Side-chain swaps in a minibinder against a Pontibacter NlpE domain protein

Target, the copper resistance protein NlpE N-terminal domain-containing protein from Pontibacter: MMMKNILPFFLLAALHLSSGEAQASDSNKIVPTERTSVLTTQKAAGGTYVGTIPCADCKGIKMELTLADNKAGKGKTYVLKQTYLGKPAGKNALQSTGKWFAATGNSQNPKAVIYQLIPDKAYEPLYFERLNDKTIEMLDQDQNKIAAKGNYKLQKQP

Starting binder, 63 residues: MSAMFREYDREMFRLYRAGDLDGIRAAAAAYLDAVRRTFPADDPTHRTLARNVDEFLDAVFGA

A model of the two together, with the target as the first chain:
């Protein structure tokens, strides 16, 4: 078995030499001005995003994700509430917390902005692509678009 | 590009839950060494992957 560090996945990614050549498109098109990029990133990240995603054994999972910016020196933290619709009230919700950060790129789009959730407990990490200032979309565990039917988008609340 | 970062994320996540902060630093260094071997320093992919690591480390150690 491979070393405990990152070798198996990292070696696979290194063998994925096309990602290196795919970055040739990174030099393309209008890179937003530094001012525009900074403002867009700051405003789009912080807030509460809400949406209902498919559930195989319930009516849906209402997700309420609050991303906190590092404004008060508290770090980039999140609170995620998941409500299993159609299950008995009082026993149908999970709340998790952790840290988040923004990363660039997945195998489908080297310029994708992806919010990565690092949970404080034994929950699995979650990934959301920023589609625009108001919309993020839940991704699969490979950080790619979920192929299954249904809604995976969360909308930023006022 | 994110495929390379995905396995790094899983290892970092395991180390974070274990409270192994020295392990996180070591794994980040090893990942960056592999990035340097794969992409020249002026390659946009190198800069992007290095920035992703910096963002992760800032999330874990920053505040």
């Amino acid at each position: 078995m491979m070393m405990k560090n990152i070798l198996p996945f990292f070696l696979l990614a290194a063998l994925h030499l096309s990602s290196g050549e795919a970055q040739a498109s990174d030099s393309n098109k209008i890179v937003p001005t530094e001012r525009t990029s900074v403002l867009t990133t700051q405003k789009a990240a912080g807030g509460t995003y809400v949406g209902t995603i498919p559930c195989a054994d319930c009516k849906g999972i209402k997700m309420e994700l609050t991303l906190a910016d590092n404004k008060a020196g508290k770090g980039k933290t999140y609170v995620l509430k998941q409500t299993y619709l159609g299950k008995p009230a009082g026993k149908n919700a999970l709340q998790s917390t952790g840290k988040w950060f923004a990363a660039t790129g997945n195998s489908q789009n080297p310029k994708a902005v992806i919010y990565q959730l690092i949970p404080d407990k034994a929950y699995e990490p979650l990934y959301f692509e920023r589609l625009n200032d108001k919309t993020i979309e839940m991704l699969d565990q490979d950080q790619n678009k979920i192929a299954a039917k249904g809604n995976y988008k969360l909308q930023k609340q006022p | 590009m994110s495929a390379m970062f995905r396995e790094y994320d899983r290892e970092m996540f395991r180390l974070y839950r274990a409270g192994d902060l020295d392990g996180i630093r070591a794994a980040a260094a090893a990942y960056l060494d592999a990035v340097r071997r794969t992409f020249p320093a002026d390659d946009p992919t190198h800069r992007t992957l290095a920035r992703n690591v910096d963002e992760f480390l800032d999330a874990v150690f920053g505040a």

The site centred on target strands bearing Phe101, Ala103, Gln116, Ile118 and Tyr127, bordered by loops carrying Pro125, Asp142 and Gln143. The binder met it with its first and third helices. All structures and changes in binding were computed, and none was checked by measurement. Each trial was made on, and compared with, the best design so far, called the baseline.

Trial 1. R6L replaced a first-helix arginine that packed against the target's Asp142 and formed a salt bridge with it. The swap was expected to enhance affinity and was kept. Leu6 retained the packing, while a shift in pose rearranged contacts elsewhere. The salt bridge was apparently dispensable, perhaps because the binder's Arg10 also paired with Asp142.

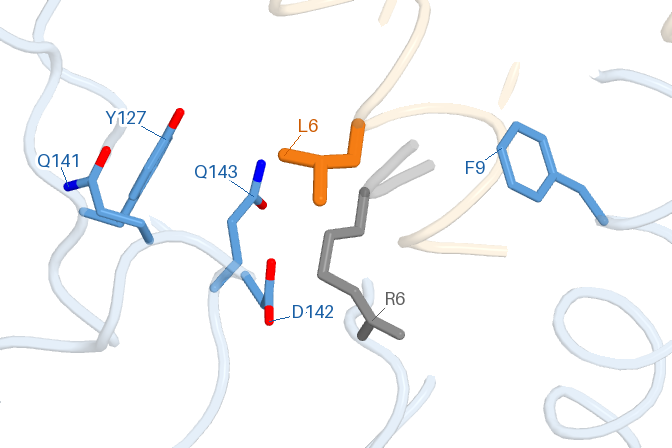
R6L near target Asp142 and Gln143, with the old side chain gray, the new one orange and target residues blue. In every panel, a dashed line is a polar contact in that particular model; the description keeps to bonds found in a majority of the models.

Trial 2. D9N and R10K altered first-helix neighbours: Asp9 hydrogen-bonded to target Gln143, and Arg10 paired with target Asp142. Together they were expected to enhance affinity, and both entered the baseline. Asn9 bonded to target Gln116 as well as Gln143, and Lys10 preserved the salt bridge. An amide both donates and accepts hydrogen bonds, which may suit these glutamines, although neither swap was tested alone.

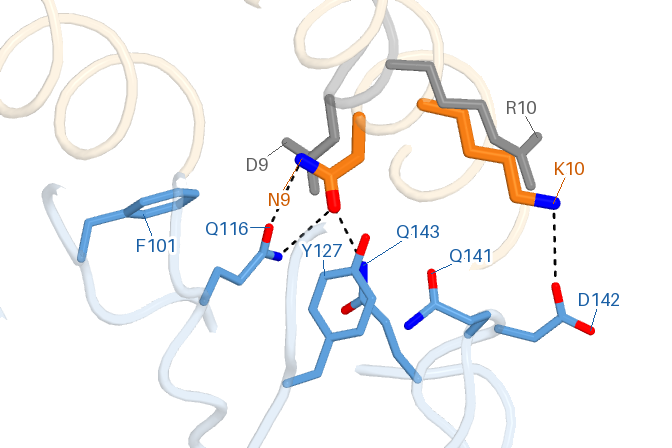
D9N and R10K with target Gln116, Asp142 and Gln143.

Trial 3. F13H changed a first-helix ring resting on target Ile118, Pro125 and Tyr127. An expected gain in affinity made this the baseline. In a shifted pose, His13 still packed on Ile118 and Pro125 and added a hydrogen bond to target Gln116. A polar ring probably suited this partly polar surface.

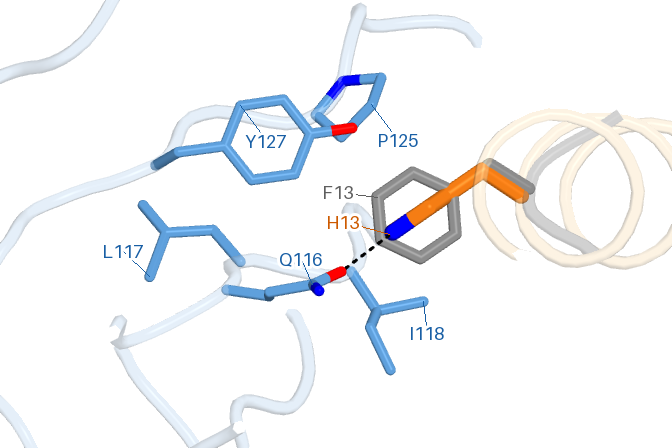
F13H with target Gln116, Ile118 and Pro125, the old binder laid onto the new pose.

Trial 4. F5Y, N52E and E55A came together. Phe5 grazed target Ala103 and Gln116; in the third helix, Asn52 packed on target Ala103 and bonded to the Thr104 backbone, while Glu55 lay against target Phe101. The set was expected to reduce affinity greatly and was dropped. Tyr5 bonded to Gln116, and Glu52 and Ala55 kept their predecessors' contacts, but the pose moved and the binder's Thr48 left Thr104. These contacts did not readily explain so large a loss.

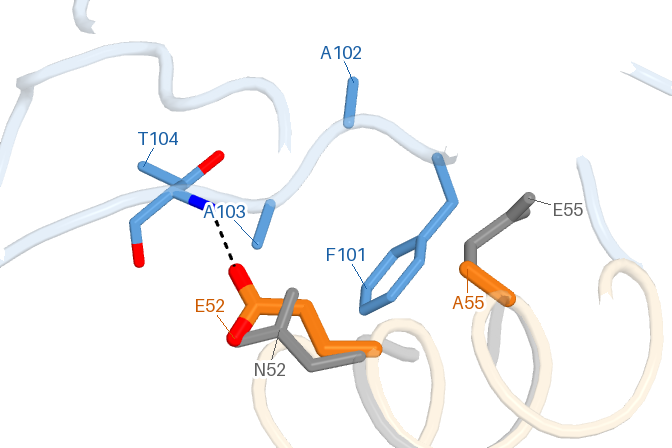
N52E and E55A with target Phe101, Ala103 and Thr104, the old binder laid onto the new pose.

Trial 5. Y16T shortened a first-helix residue that packed on target Ile118. Affinity was expected to rise, and the swap was retained. Thr16 still reached Ile118, while the binder's His13 gained target Tyr127 and its Arg51 gained target Val38. The smaller side chain may have let the binder settle more favorably.

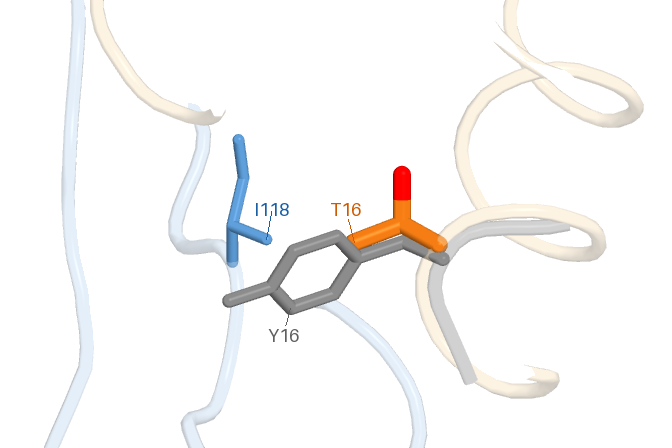
Y16T beside target Ile118, the old binder laid onto the new pose.

Trial 6. R51P, F56M and D58Y all fell in the third helix. Arg51 touched target Glu34 and Val38, Phe56 spanned target Phe101 and Ile118, and Asp58 had no lasting partner. A large reduction in affinity was expected, so the baseline stood. Tyr58 found target Arg35 and Gly73, but Pro51 made no stable contact, Met56 lost Ile118, and the binder's Asn9 and His13 lost their bonds to target Gln116. Proline may have distorted the helix, though the loss of the ring could also have contributed.

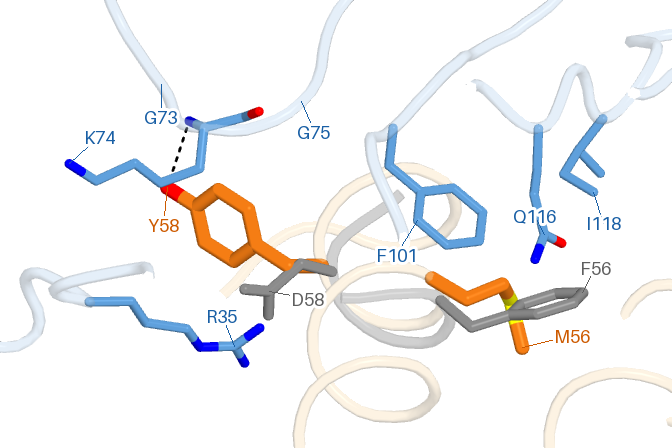
D58Y and F56M with target Arg35, Gly73, Phe101 and Ile118.

Trial 7. L6I, N9L and R47W replaced Leu6, packed on target Asp142 and Gln143; Asn9, bonded to target Gln116 and Gln143; and Arg47, which brushed target Glu34. The combination was expected to reduce affinity and was discarded. Ile6 held only Gln143, Leu9 merely skimmed the surface, and Trp47 had no consistent partner. Leucine's side chain cannot hydrogen-bond to the glutamines, one plausible contributor.

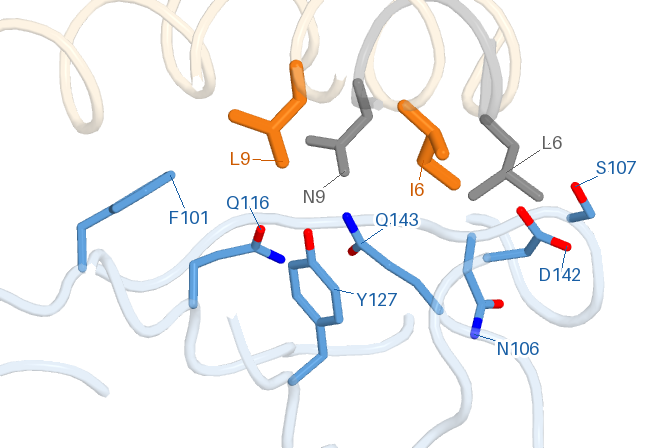
N9L and L6I with target Gln116, Asp142 and Gln143.

Trial 8. D58R reversed the charge of a third-helix residue with no persistent target contact. Expected affinity was essentially unchanged, and Asp58 stayed. Arg58 packed against the target's Arg35, where repulsion between like charges may have offset the added contact.

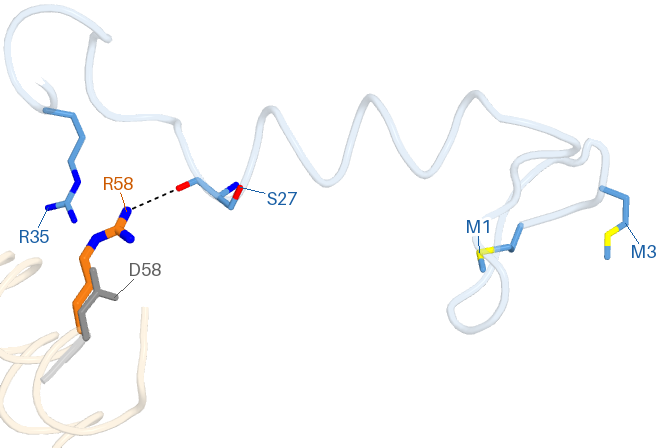
D58R near target Arg35.

Trial 9. Y8H, I24V and A50T changed one residue in each helix, none in regular contact with the target. The three were expected to enhance affinity and were carried forward. The new side chains also stayed off the target, while the binder's Lys10 gained packing on target Asp142 and its Glu55 lost a hydrogen bond to target Gln42. Any benefit was presumably indirect, and the contacts left it unexplained.

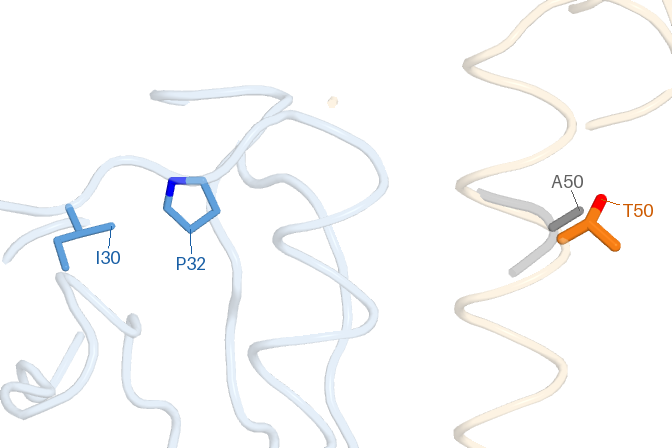
A50T with target Ile30 and Pro32.

Trial 10. N9Q and H13F were combined with A27L, at a second-helix position off the interface. Asn9 bonded to target Gln116 and Gln143; His13 bonded to Gln116 and packed on target Pro125 and Tyr127. Expected affinity fell sharply, and the swaps were rejected. Gln9 kept both bonds and Leu27 remained clear of the target, while Phe13 packed more widely but could not bond to Gln116. This agreed with the preference for histidine in trial 3, without isolating it.

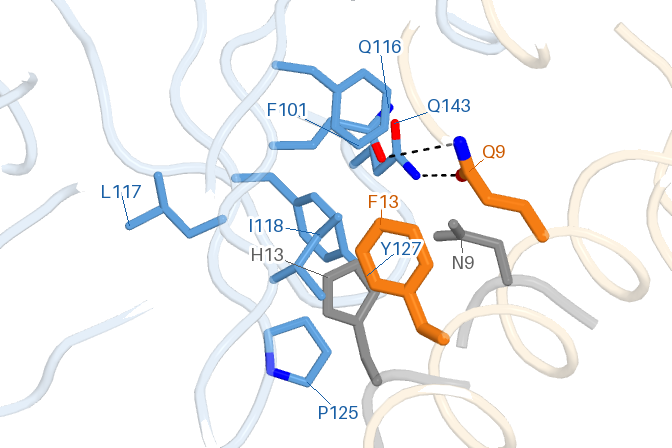
H13F and N9Q with target Gln116, Pro125, Tyr127 and Gln143.

Trial 11. L6R and F56I replaced the leucine lying on target Asp142 and Gln143 and the ring spanning target Phe101 and Ile118. The pair was expected to reduce affinity severely and was set aside. Arg6 bonded to target Ser107 and packed on Asp142 without a salt bridge, while Ile56 lost Ile118. Either swap could have contributed, since arginine had already compared poorly with leucine.

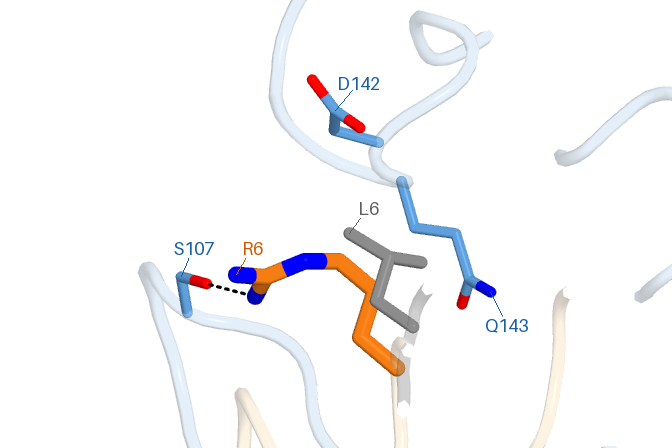
L6R with target Ser107, Asp142 and Gln143.

Trial 12. K10N exchanged the lysine that packed against and paired with target Asp142. No appreciable change in affinity was expected, and the baseline kept Lys10. Asn10 only brushed target Tyr127 and Gln141, and the binder's Asn9 lost its bond to target Gln143. The salt bridge evidently added little, perhaps because water competes well for such charges.

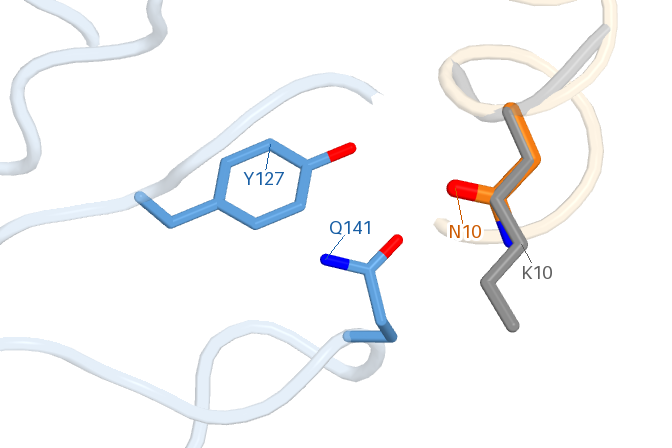
K10N with target Tyr127 and Gln141, the old binder laid onto the new pose.

Trial 13. K10Y, F56Y and A63S altered the partner of target Asp142, the ring on target Phe101 and Ile118, and the last binder residue, which grazed target Gly73. They were expected to reduce affinity and were not adopted. Tyr10 bonded to the Asp142 backbone, Tyr56 kept both partners, and Ser63 made no lasting contact. The binder's Leu6 slipped off Asp142 and its His13 off target Tyr127, so the added bulk may have unsettled the fit.

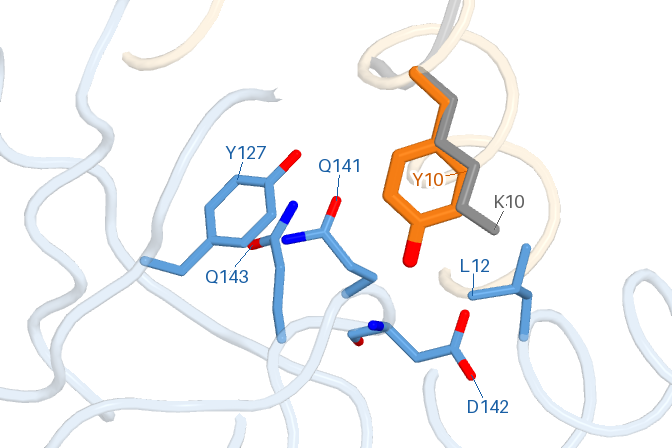
K10Y with target Tyr127, Asp142 and Gln143, the old binder laid onto the new pose.

Trial 14. N9F replaced the amide linking target Gln116 and Gln143. On its own it was expected to reduce affinity, so Asn9 remained. Phe9 packed on target Phe101 and Gln116 but formed neither hydrogen bond, and the binder's His13 lost target Tyr127. Consistent with trial 7, nonpolar packing seemed a poor substitute for bonding here.

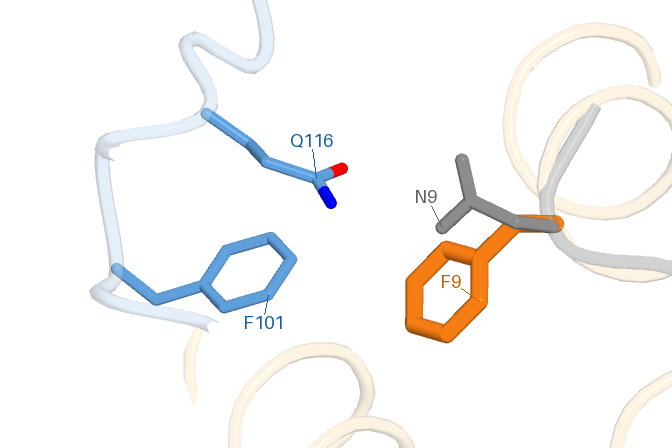
N9F with target Phe101 and Gln116, the old binder laid onto the new pose.

Trial 15. R51A trimmed the third-helix arginine resting on target Val38. Expected affinity held about level, and the swap was not kept. Ala51 had no steady partner, suggesting that the Val38 contact mattered little.

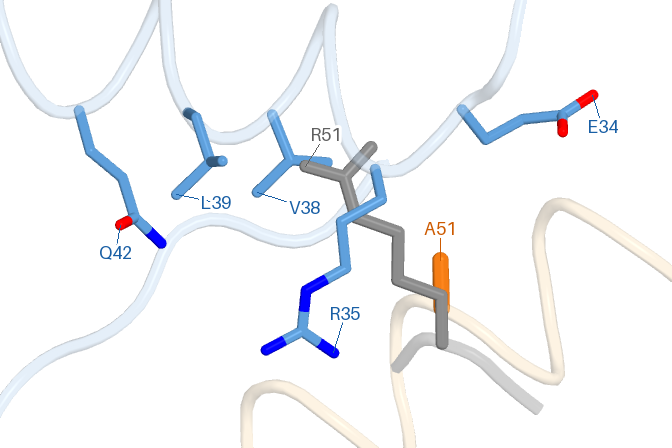
R51A near target Val38 and Gln42.

Trial 16. R51D put a negative charge in place of the same arginine on target Val38. Affinity was again expected to stay much the same, leaving the baseline intact. Asp51 likewise made no stable contact. The position seemed indifferent to charge, so any harm from proline in trial 6 more likely involved the backbone.

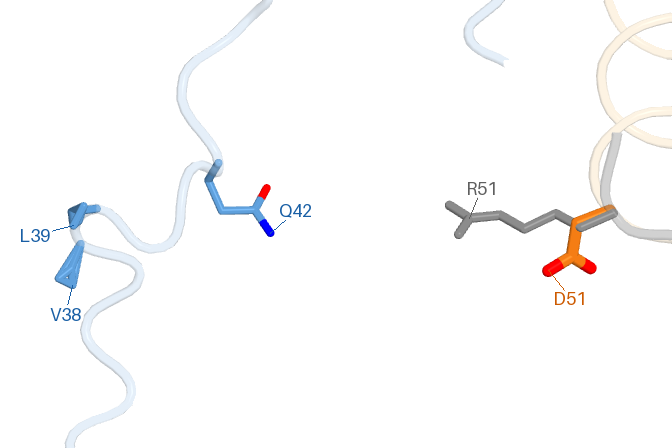
R51D near target Val38, Leu39 and Gln42.

Trial 17. F56I alone replaced the ring bridging target Phe101 and Ile118. It was expected to reduce affinity greatly and was rejected. Ile56 reached only Phe101, the pose shifted, and the binder's Arg17 left target Ala122. Isoleucine probably lacked the reach to cover both hydrophobic residues, and this swap could by itself account for the outcome of trial 11.

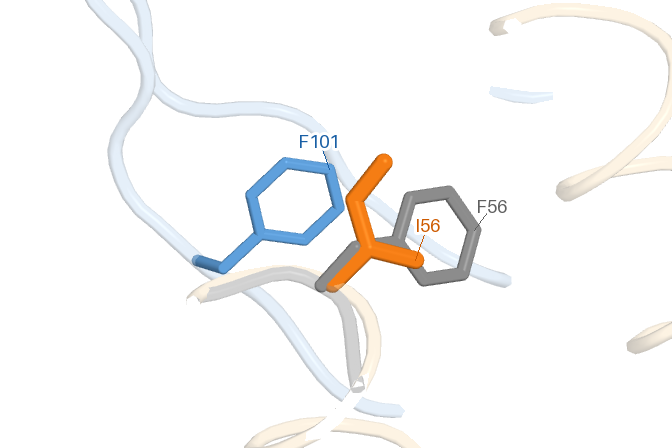
F56I beside target Phe101, the old binder laid onto the new pose.

The best design was that of trial 9, carrying R6L, Y8H, D9N, R10K, F13H, Y16T, I24V and A50T. Its interface was modelled with confidence, and its expected affinity was far above that of the start.

Final binder: MSAMFLEHNKEMHRLTRAGDLDGVRAAAAAYLDAVRRTFPADDPTHRTLTRNVDEFLDAVFGA

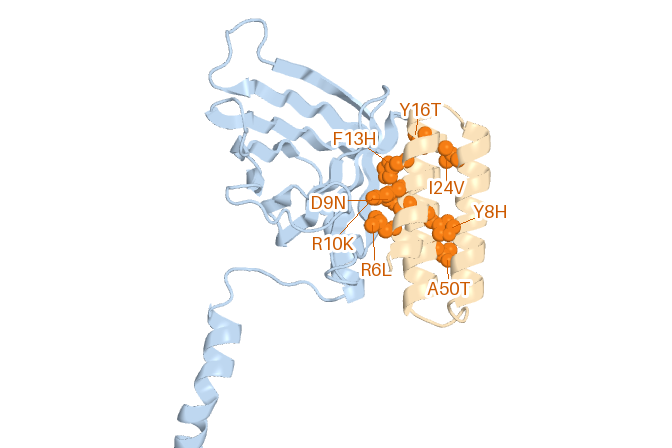
The final complex, with the target pale blue, the binder pale orange and side chains that differ from the start as orange spheres.

The predictions favored a hydrophobic anchor beside a group of neutral hydrogen-bonding residues. Binder Phe56 covered target Phe101 and Ile118, while Asn9 bonded to target Gln116 and Gln143, and His13 bonded to Gln116 and packed on target Pro125 and Tyr127. Leucine was preferred to arginine at binder position 6, and threonine to tyrosine at 16. Binder Thr48, Asn52, Glu55 and Ala59 lined the target strand from Phe101 to Thr104, though none was tested singly. Positions 10, 51 and 58 tolerated changes of charge. The predictions argued against losing the ring at 56, placing nonpolar side chains at 9, returning to phenylalanine at 13 and, less certainly, putting proline in the third helix.